# Shaping a minibinder against a Selenomonadaceae cupin

## The sequences and the site

Our target is a cupin domain-containing protein from Selenomonadaceae, or possibly one domain of it: MIVNNETTSGNETLENIMATSLFPVGGKNVNYAQYFDGTSYLNMLSMDQVIIGNVTFEPGCRNHWHIHHADKGGGQMLLVTAGRGYYQEWGKAPQELKPGDVVHIPANVKHWHGAAPNSAFQHLAIEVSGENTSNEWCEAVDAAEYNKLK

Our starting design is a 68-residue minibinder: SIFEIFSPDLMQDVMQFLFFMGDNMDDEEILKEIKKIMKRNGVDGDDADEKAEILLEYVKKVMKKRRQ

Computed backbone of the complex, before any changes:
């Protein structure tokens, strides 16, 4: 019997990410779990002018669709440090993410990101400064569409 | 410093609040969330109102510095 625990190049376990994380992982994100499917972990690394968090996703975990609103500037940057994940803008195909990838999430664009179905995922999040910034959390990512990802 | 007044766990909750919500909130909205965070972290004694104001001013400083 072939066990299809598909070992795509770059898949990583949560345990390995936790053991090798360069920045503190923090605790489970229970307070904002409503904005995720699955379990994530969050540790804020910097709040002095540049806001930086370390975000860790269990396999299959992803945030809901959301928008970083701003009148000018704004958005978020993701610096992928471990595992394998996806980023998708509304109306576009999902983009696979791997360690070393940098994603500039534009302000005012509906998007989601998170782990691949069979890999844990970790990235730094850097908040981009802007005017009148706010975050709008939208619907969950459709599970049937998400589970088609590798 | 504020980190001498409040536990690391409470300060993580405050910082995560800003991370998830952004910075376009008025004082009343921020204070409401600060009070929820304080309650979750067991801060509800006689000086809770004073502590909430300290956290409010910290959050406002962070939001202002972010725009520099």
């Amino acid at each position: 019997m072939i066990v299809n625990n598909e070992t795509t190049s770059g898949n990583e376990t949560l345990e390995n990410i936790m053991a090798t994380s360069l920045f503190p992982v923090g605790g489970k994100n229970v307070n904002y779990a409503q904005y995720f499917d699955g379990t994530s972990y969050l540790n804020m690394l910097s709040m002095d002018q540049v806001i930086i968090g370390n975000v860790t996703f269990e396999p299959g975990c992803r945030n809901h669709w959301h928008i970083h609103h701003a009148d000018k500037g704004g958005g978020q940057m993701l610096l992928v440090t471990a595992g394998r994940g996806y980023y998708q803008e509304w109306g576009k195909a999902p983009q696979e993410l791997k360690p070393g990838d940098v994603v500039h999430i534009p302000a005012n664009v509906k998007h989601w990101h998170g782990a691949a179905p069979n890999s844990a995922f970790q990235h730094l999040a850097i908040e981009v400064s802007g005017e009148n910034t706010s975050n709008e959390w939208c619907e969950a990512v459709d599970a049937a569409e998400y589970n088609k990802l590798k | 410093s504020i980190f001498e007044i409040f536990s690391p766990d409470l300060m993580q909750d405050v910082m995560q609040f800003l991370f998830f919500m952004g910075d376009n909130m008025d004082d009343e909205e921020i204070l409401k969330e600060i009070k929820k965070i304080m309650k979750r972290n067991g801060v509800d004694g006689d000086d809770a109102d004073e502590k909430a104001e300290i956290l409010l001013e910290y959050v406002k400083k962070v939001m202002k510095k972010r725009r520099q």

The site spans target strands bearing Leu42, Met44 and Trp137, and loops bearing Tyr32, Met47, Ile51 and Thr133. The binder lays helix 1 across this surface, while the following loop and helices 2 and 3 touch the edges.

Every structure and binding effect here is a model's presumably reasonable guess, and none is measured. We compare each mutant with the parent sequence, meaning the best design so far. Mutations are always in the binder.

## The loop after helix 1

We begin with Asn24Lys, which is predicted to impair binding. Asn24 makes a backbone-to-backbone hydrogen bond with target Thr133, whereas lysine rests against target Ser134 without that bond. Asparagine may favor a loop shape that lines the backbones up.

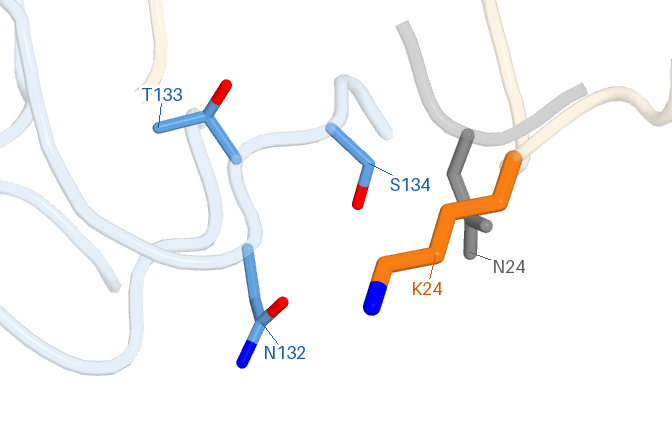
Asn24Lys near target Asn132, Thr133 and Ser134, with the old binder overlaid on the new pose; close-ups show old side chains gray, new ones orange and target residues blue. The close-ups each come from a single predicted structure, whose polar contacts are dashed; the text counts only contacts that most of the models share.

Next, Met21Gln+Asp23Tyr+Arg40Ser is predicted to bind worse. Position 21 only grazes the target either way, but Tyr23 gives up the aspartate's hydrogen bond to target Thr133, and Ser40 loses the arginine's to target Asn31. We cannot tell which change is responsible.

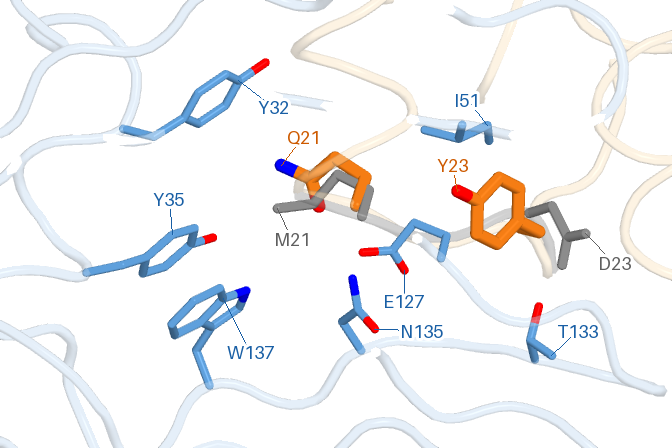
Asp23Tyr and Met21Gln, with target Tyr32, Tyr35, Thr133 and Asn135.

With Asn24Leu, predicted affinity is lower. Like lysine, leucine leans on target Ser134 and loses the backbone bond to Thr133. A charged and a greasy replacement fare alike, which again suggests that loop shape matters.

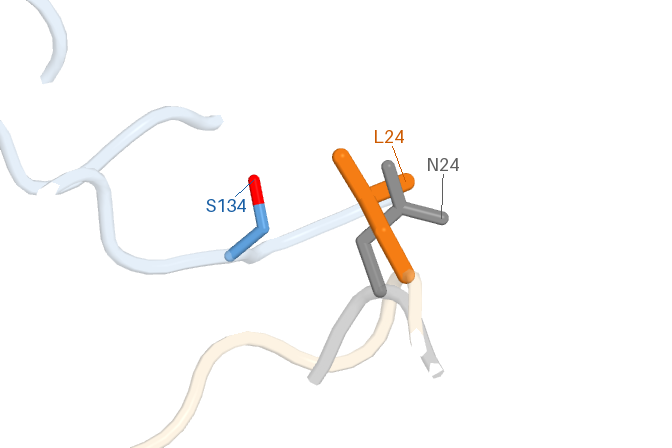
Asn24Leu beside target Ser134, with the old binder overlaid on the new pose.

## The face of helix 1

Phe19Gln+Asp23Glu+Arg67Ile is far less likely to bind, by the model, which finds no reliable placement for it. In the parent, Phe19 nestles among target Leu42, Met44, Ala125 and Glu127. A polar amide in that largely nonpolar space is the likeliest culprit, though the loop and helix 3 change too.

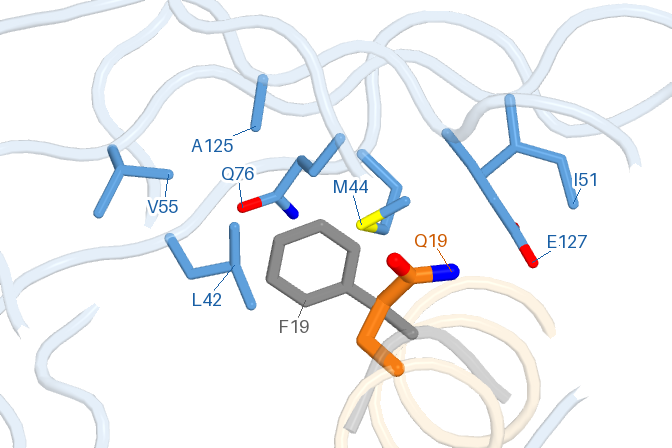
Phe19Gln, with target Leu42, Met44, Val55, Ala125 and Glu127.

Gln16Leu is expected to be a weaker binder. Glutamine both lies against target Leu42 and Met44 and hydrogen-bonds to the Leu42 backbone. Leucine keeps the packing and adds target Tyr32, but its side chain cannot make the bond. Binder Phe19 also loses its backbone bond to target Asn135. Extra nonpolar contact apparently does not compensate.

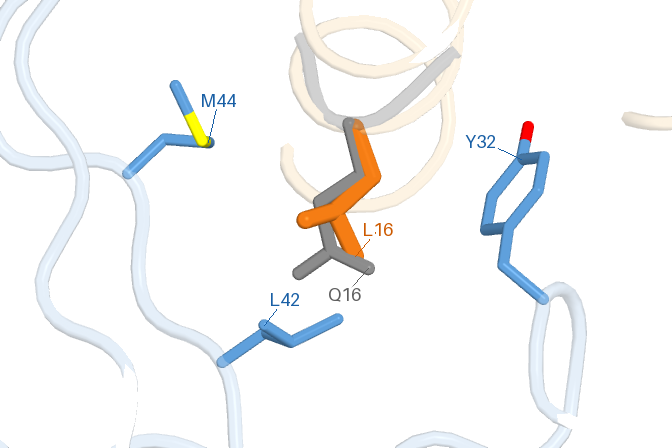
Gln16Leu, with target Tyr32, Leu42 and Met44.

Leu18Ile+Phe20Ile+Met25Gly is predicted to improve binding, and becomes the parent sequence. Position 18 stays against target Met47, and position 25, in the loop, has no lasting contact before or after. Ile20 trades target Phe36 for Tyr35, keeping Tyr32, Leu42, Trp137 and its backbone bonds to Asn135 and Trp137.

Nearby, binder Phe19 shifts from target Leu42 to Val55, and the binder's loop exchanges its bonds to target Thr133 for one from Asn24 to the target's Asn135 backbone. The helix may sit more comfortably, but no single mutation can take the credit.

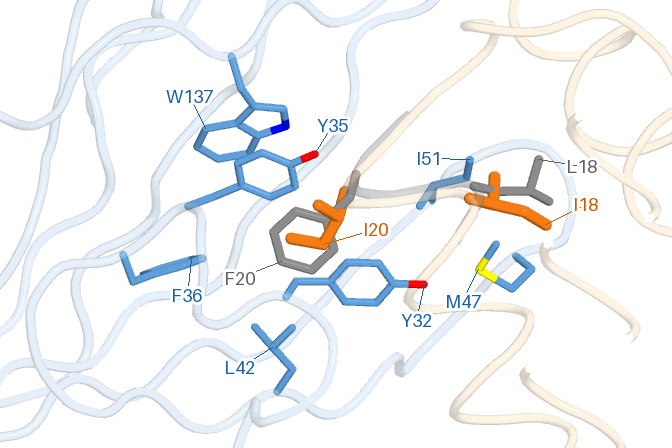
Phe20Ile and Leu18Ile, with target Tyr32, Tyr35, Leu42, Met47 and Trp137.

## Helices 1 and 3

For Met15Tyr+Ile20Phe+Arg66Leu, the prediction is worse binding. Tyr15 covers target Met44 and Met47 as methionine does, while Phe20 lacks isoleucine's backbone bond to target Asn135. In helix 3, Leu66 keeps target Ile51 and gains a backbone bond to Gly130, but forfeits the parent's salt bridge to target Glu127. Either loss could matter.

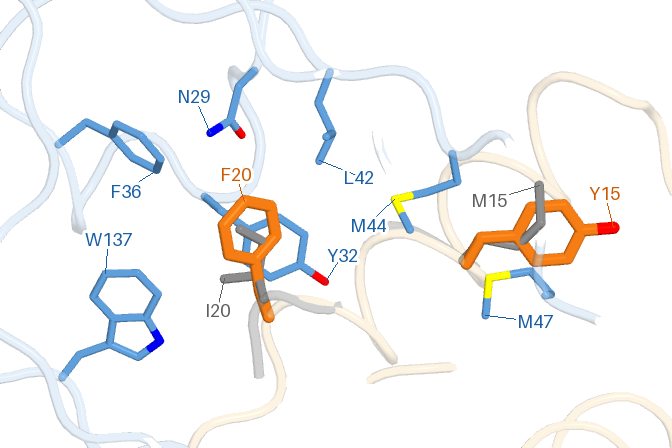
Ile20Phe and Met15Tyr, with target Tyr32, Phe36, Met44, Met47 and Trp137.

Gln12Asp+Arg66Lys is also predicted to impair binding. In helix 1, Gln12 touches target Asn43 and hydrogen-bonds to the Met44 backbone, while the shorter aspartate holds on to nothing. Lys66 still meets target Ile51 but misses Glu127, so positive charge alone may not secure that salt bridge.

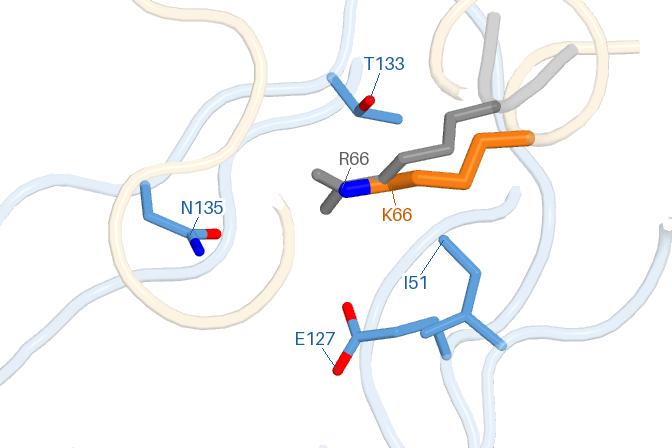
Arg66Lys, with target Ile51, Glu127, Thr133 and Asn135.

Leu10Val+Gln16Gly+Arg67Lys is less likely to bind, by the model. Position 10 stays off the target, and Lys67 gains a backbone bond to target Asn132. Glycine, however, removes Gln16's packing and its bond to target Leu42, and tends to loosen helices. As with leucine here, binder Phe19 loses its bond to target Asn135, so position 16 is a reasonable suspect.

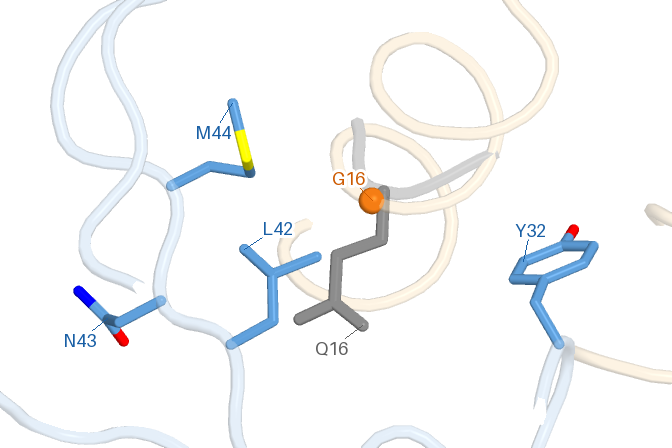
Gln16Gly, with target Tyr32, Leu42, Asn43 and Met44.

Predicted affinity is far lower for Leu10Thr+Met15Tyr+Met21His. Yet Thr10 remains clear of the target, Tyr15 keeps target Met44 and Met47, and His21 keeps target Tyr32 and Tyr35. Binder Gln16 slips off target Met44, and Phe19 off Val55, but the contacts hardly explain so large a drop.

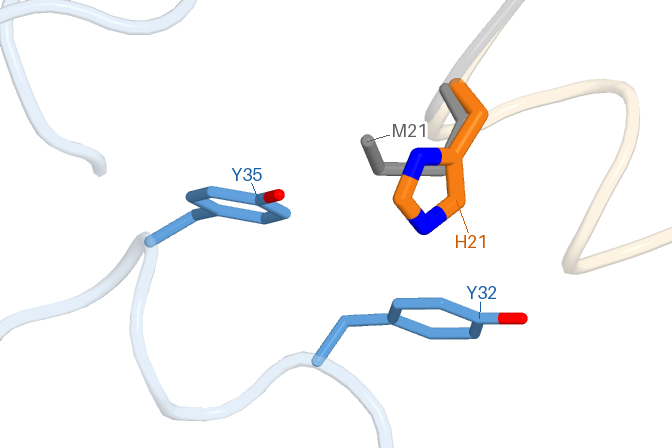
Met21His, with target Tyr32 and Tyr35.

Phe17Ile+Arg66Asp+Gln68Ser is expected to be a much weaker binder. Ile17 only brushes target Tyr32, where phenylalanine packs, and the binder's last residue loses a faint contact. Asp66 abandons target Ile51 and Glu127, and binder Gln16 loses its bond to target Leu42. Reversing the charge near a glutamate plausibly contributes.

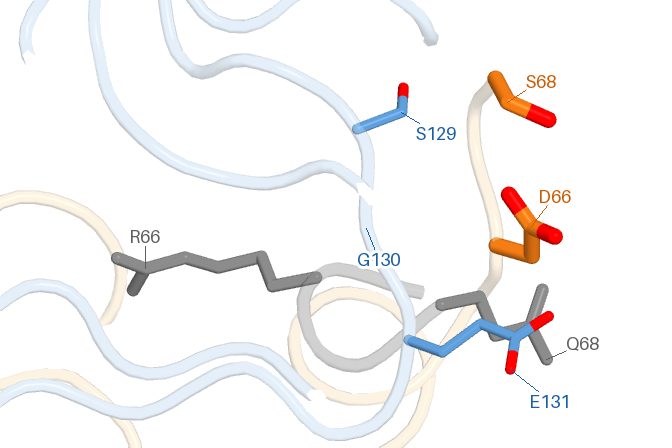
Arg66Asp and Gln68Ser near target Ser129, Gly130 and Glu131, with the old binder overlaid on the new pose.

## Beside target Asn31 and Tyr32

Arg40Ser, in helix 2, leaves predicted binding about the same, so we keep the parent. Arginine's packing and hydrogen bond with target Asn31 both vanish. That bond seems worth little, perhaps because water can replace it at the edge of the site.

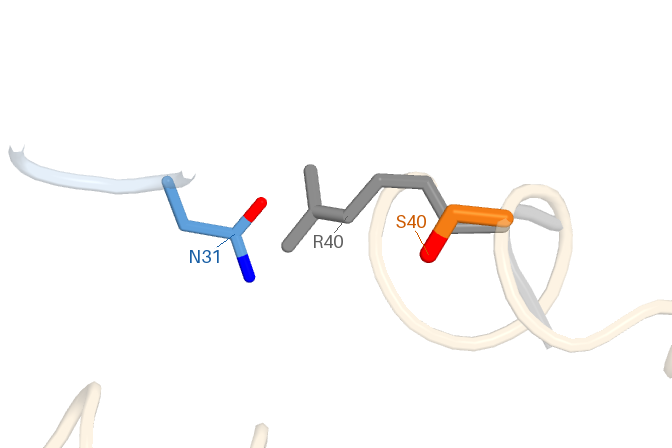
Arg40Ser, with target Asn31.

Phe17Ser is predicted to bind better, and we carry it forward. Serine still touches target Tyr32, and binder Asp13 now hydrogen-bonds to that tyrosine through both backbone and side chain. Binder Met21 leaves target Tyr32 and Tyr35, and Asn24 loses its bond to target Asn135. The smaller residue presumably makes room for a better polar fit.

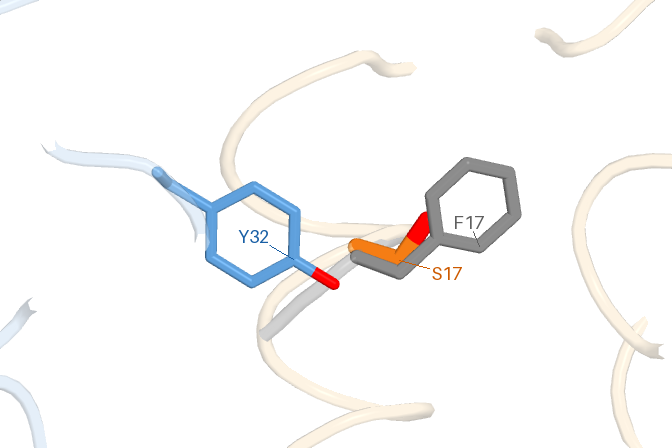
Phe17Ser, with target Tyr32.

## Helix 1, the loop and helix 3

Gln12Leu+Phe19Met is far less likely to bind, by the model, and yields no trustworthy complex. Leucine cannot supply Gln12's side-chain bonds to target Asn43 and the Met44 backbone. Methionine is nonpolar, but may fill the space by target Val55 and Ala125 less well than a rigid ring. Their effects cannot be separated.

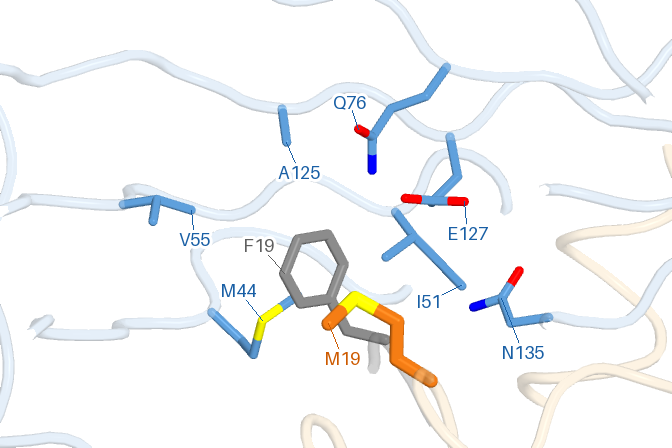
Phe19Met, overlaid on the earlier design's pose, with target Met44, Val55, Ala125 and Glu127.

Asp23Tyr+Met63Ile is predicted to improve binding, giving us a new parent sequence. Position 23 only skims target Thr133 before and after, and position 63, in helix 3, has no stable target contact, so the contacts do not explain the gain. Asp23Tyr appeared earlier in a mutant that fared worse, but with different companions, and when the aspartate still had a hydrogen bond to lose.

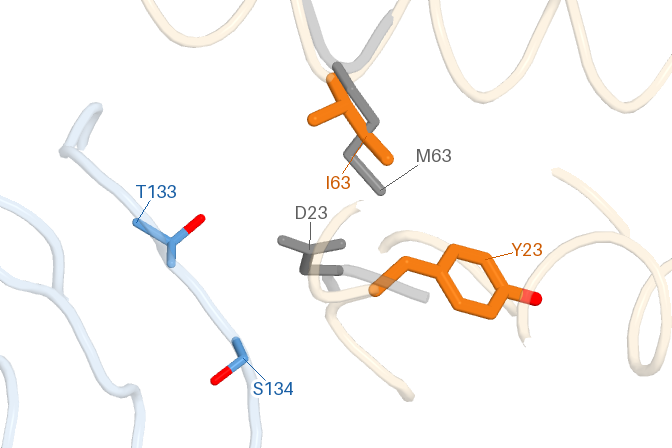
Asp23Tyr and Met63Ile, with target Thr133 and Ser134.

With Ser17Phe, predicted affinity is lower. The restored ring scarcely meets target Tyr32, and binder Asp13 and Gln16 lose their hold on that tyrosine, although Met21 regains it. This reversal supports the idea that a small residue lets its neighbors engage.

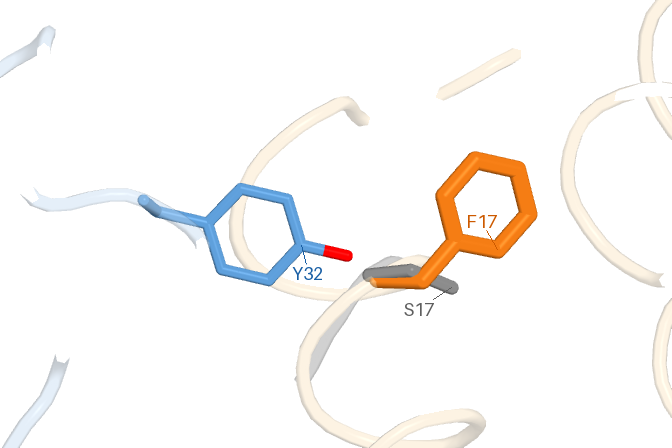
Ser17Phe, with target Tyr32.

## The whole interface

The best design overall carries Phe17Ser+Leu18Ile+Phe20Ile+Asp23Tyr+Met25Gly+Met63Ile. It is predicted to bind far better than the start, with a confidently modelled interface.

Its sequence is: SIFEIFSPDLMQDVMQSIFIMGYNGDDEEILKEIKKIMKRNGVDGDDADEKAEILLEYVKKVIKKRRQ

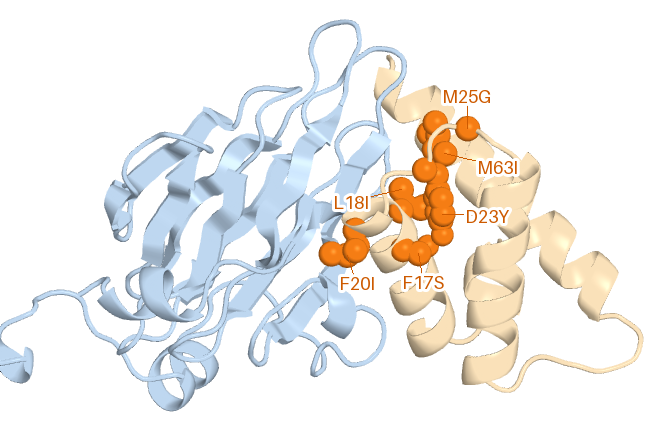
The final complex, with the target pale blue, the binder pale orange and side chains that differ from the start as orange spheres.

## What this target wants

The predictions favor a nonpolar face on helix 1: Met15 and Ile18 against target Met47, Phe19 among target Met44, Val55 and Ala125, and Ile20 in the aromatic patch of target Tyr32, Tyr35, Phe36 and Trp137. The binder's backbone at 19 and 20 also bonds to target Asn135, and at 20 to Trp137.

Around that face, they favor polar side chains: Gln12 and Gln16 reaching the target's Met44 and Leu42 backbone, and a small Ser17 that lets Asp13 engage target Tyr32. In helix 3, Lys65 and Arg66 pair with target Asp48 and Glu127, while Val62 covers target Met47 and Ile51. Binder Arg40 appears dispensable.

The clearest things to avoid, each tested alone, are phenylalanine at 17, leucine at 16, and lysine or leucine at 24 in the starting loop. The predictions also discourage replacing Gln12, Met15, Phe19 or Arg66, though that evidence comes only from combined mutations.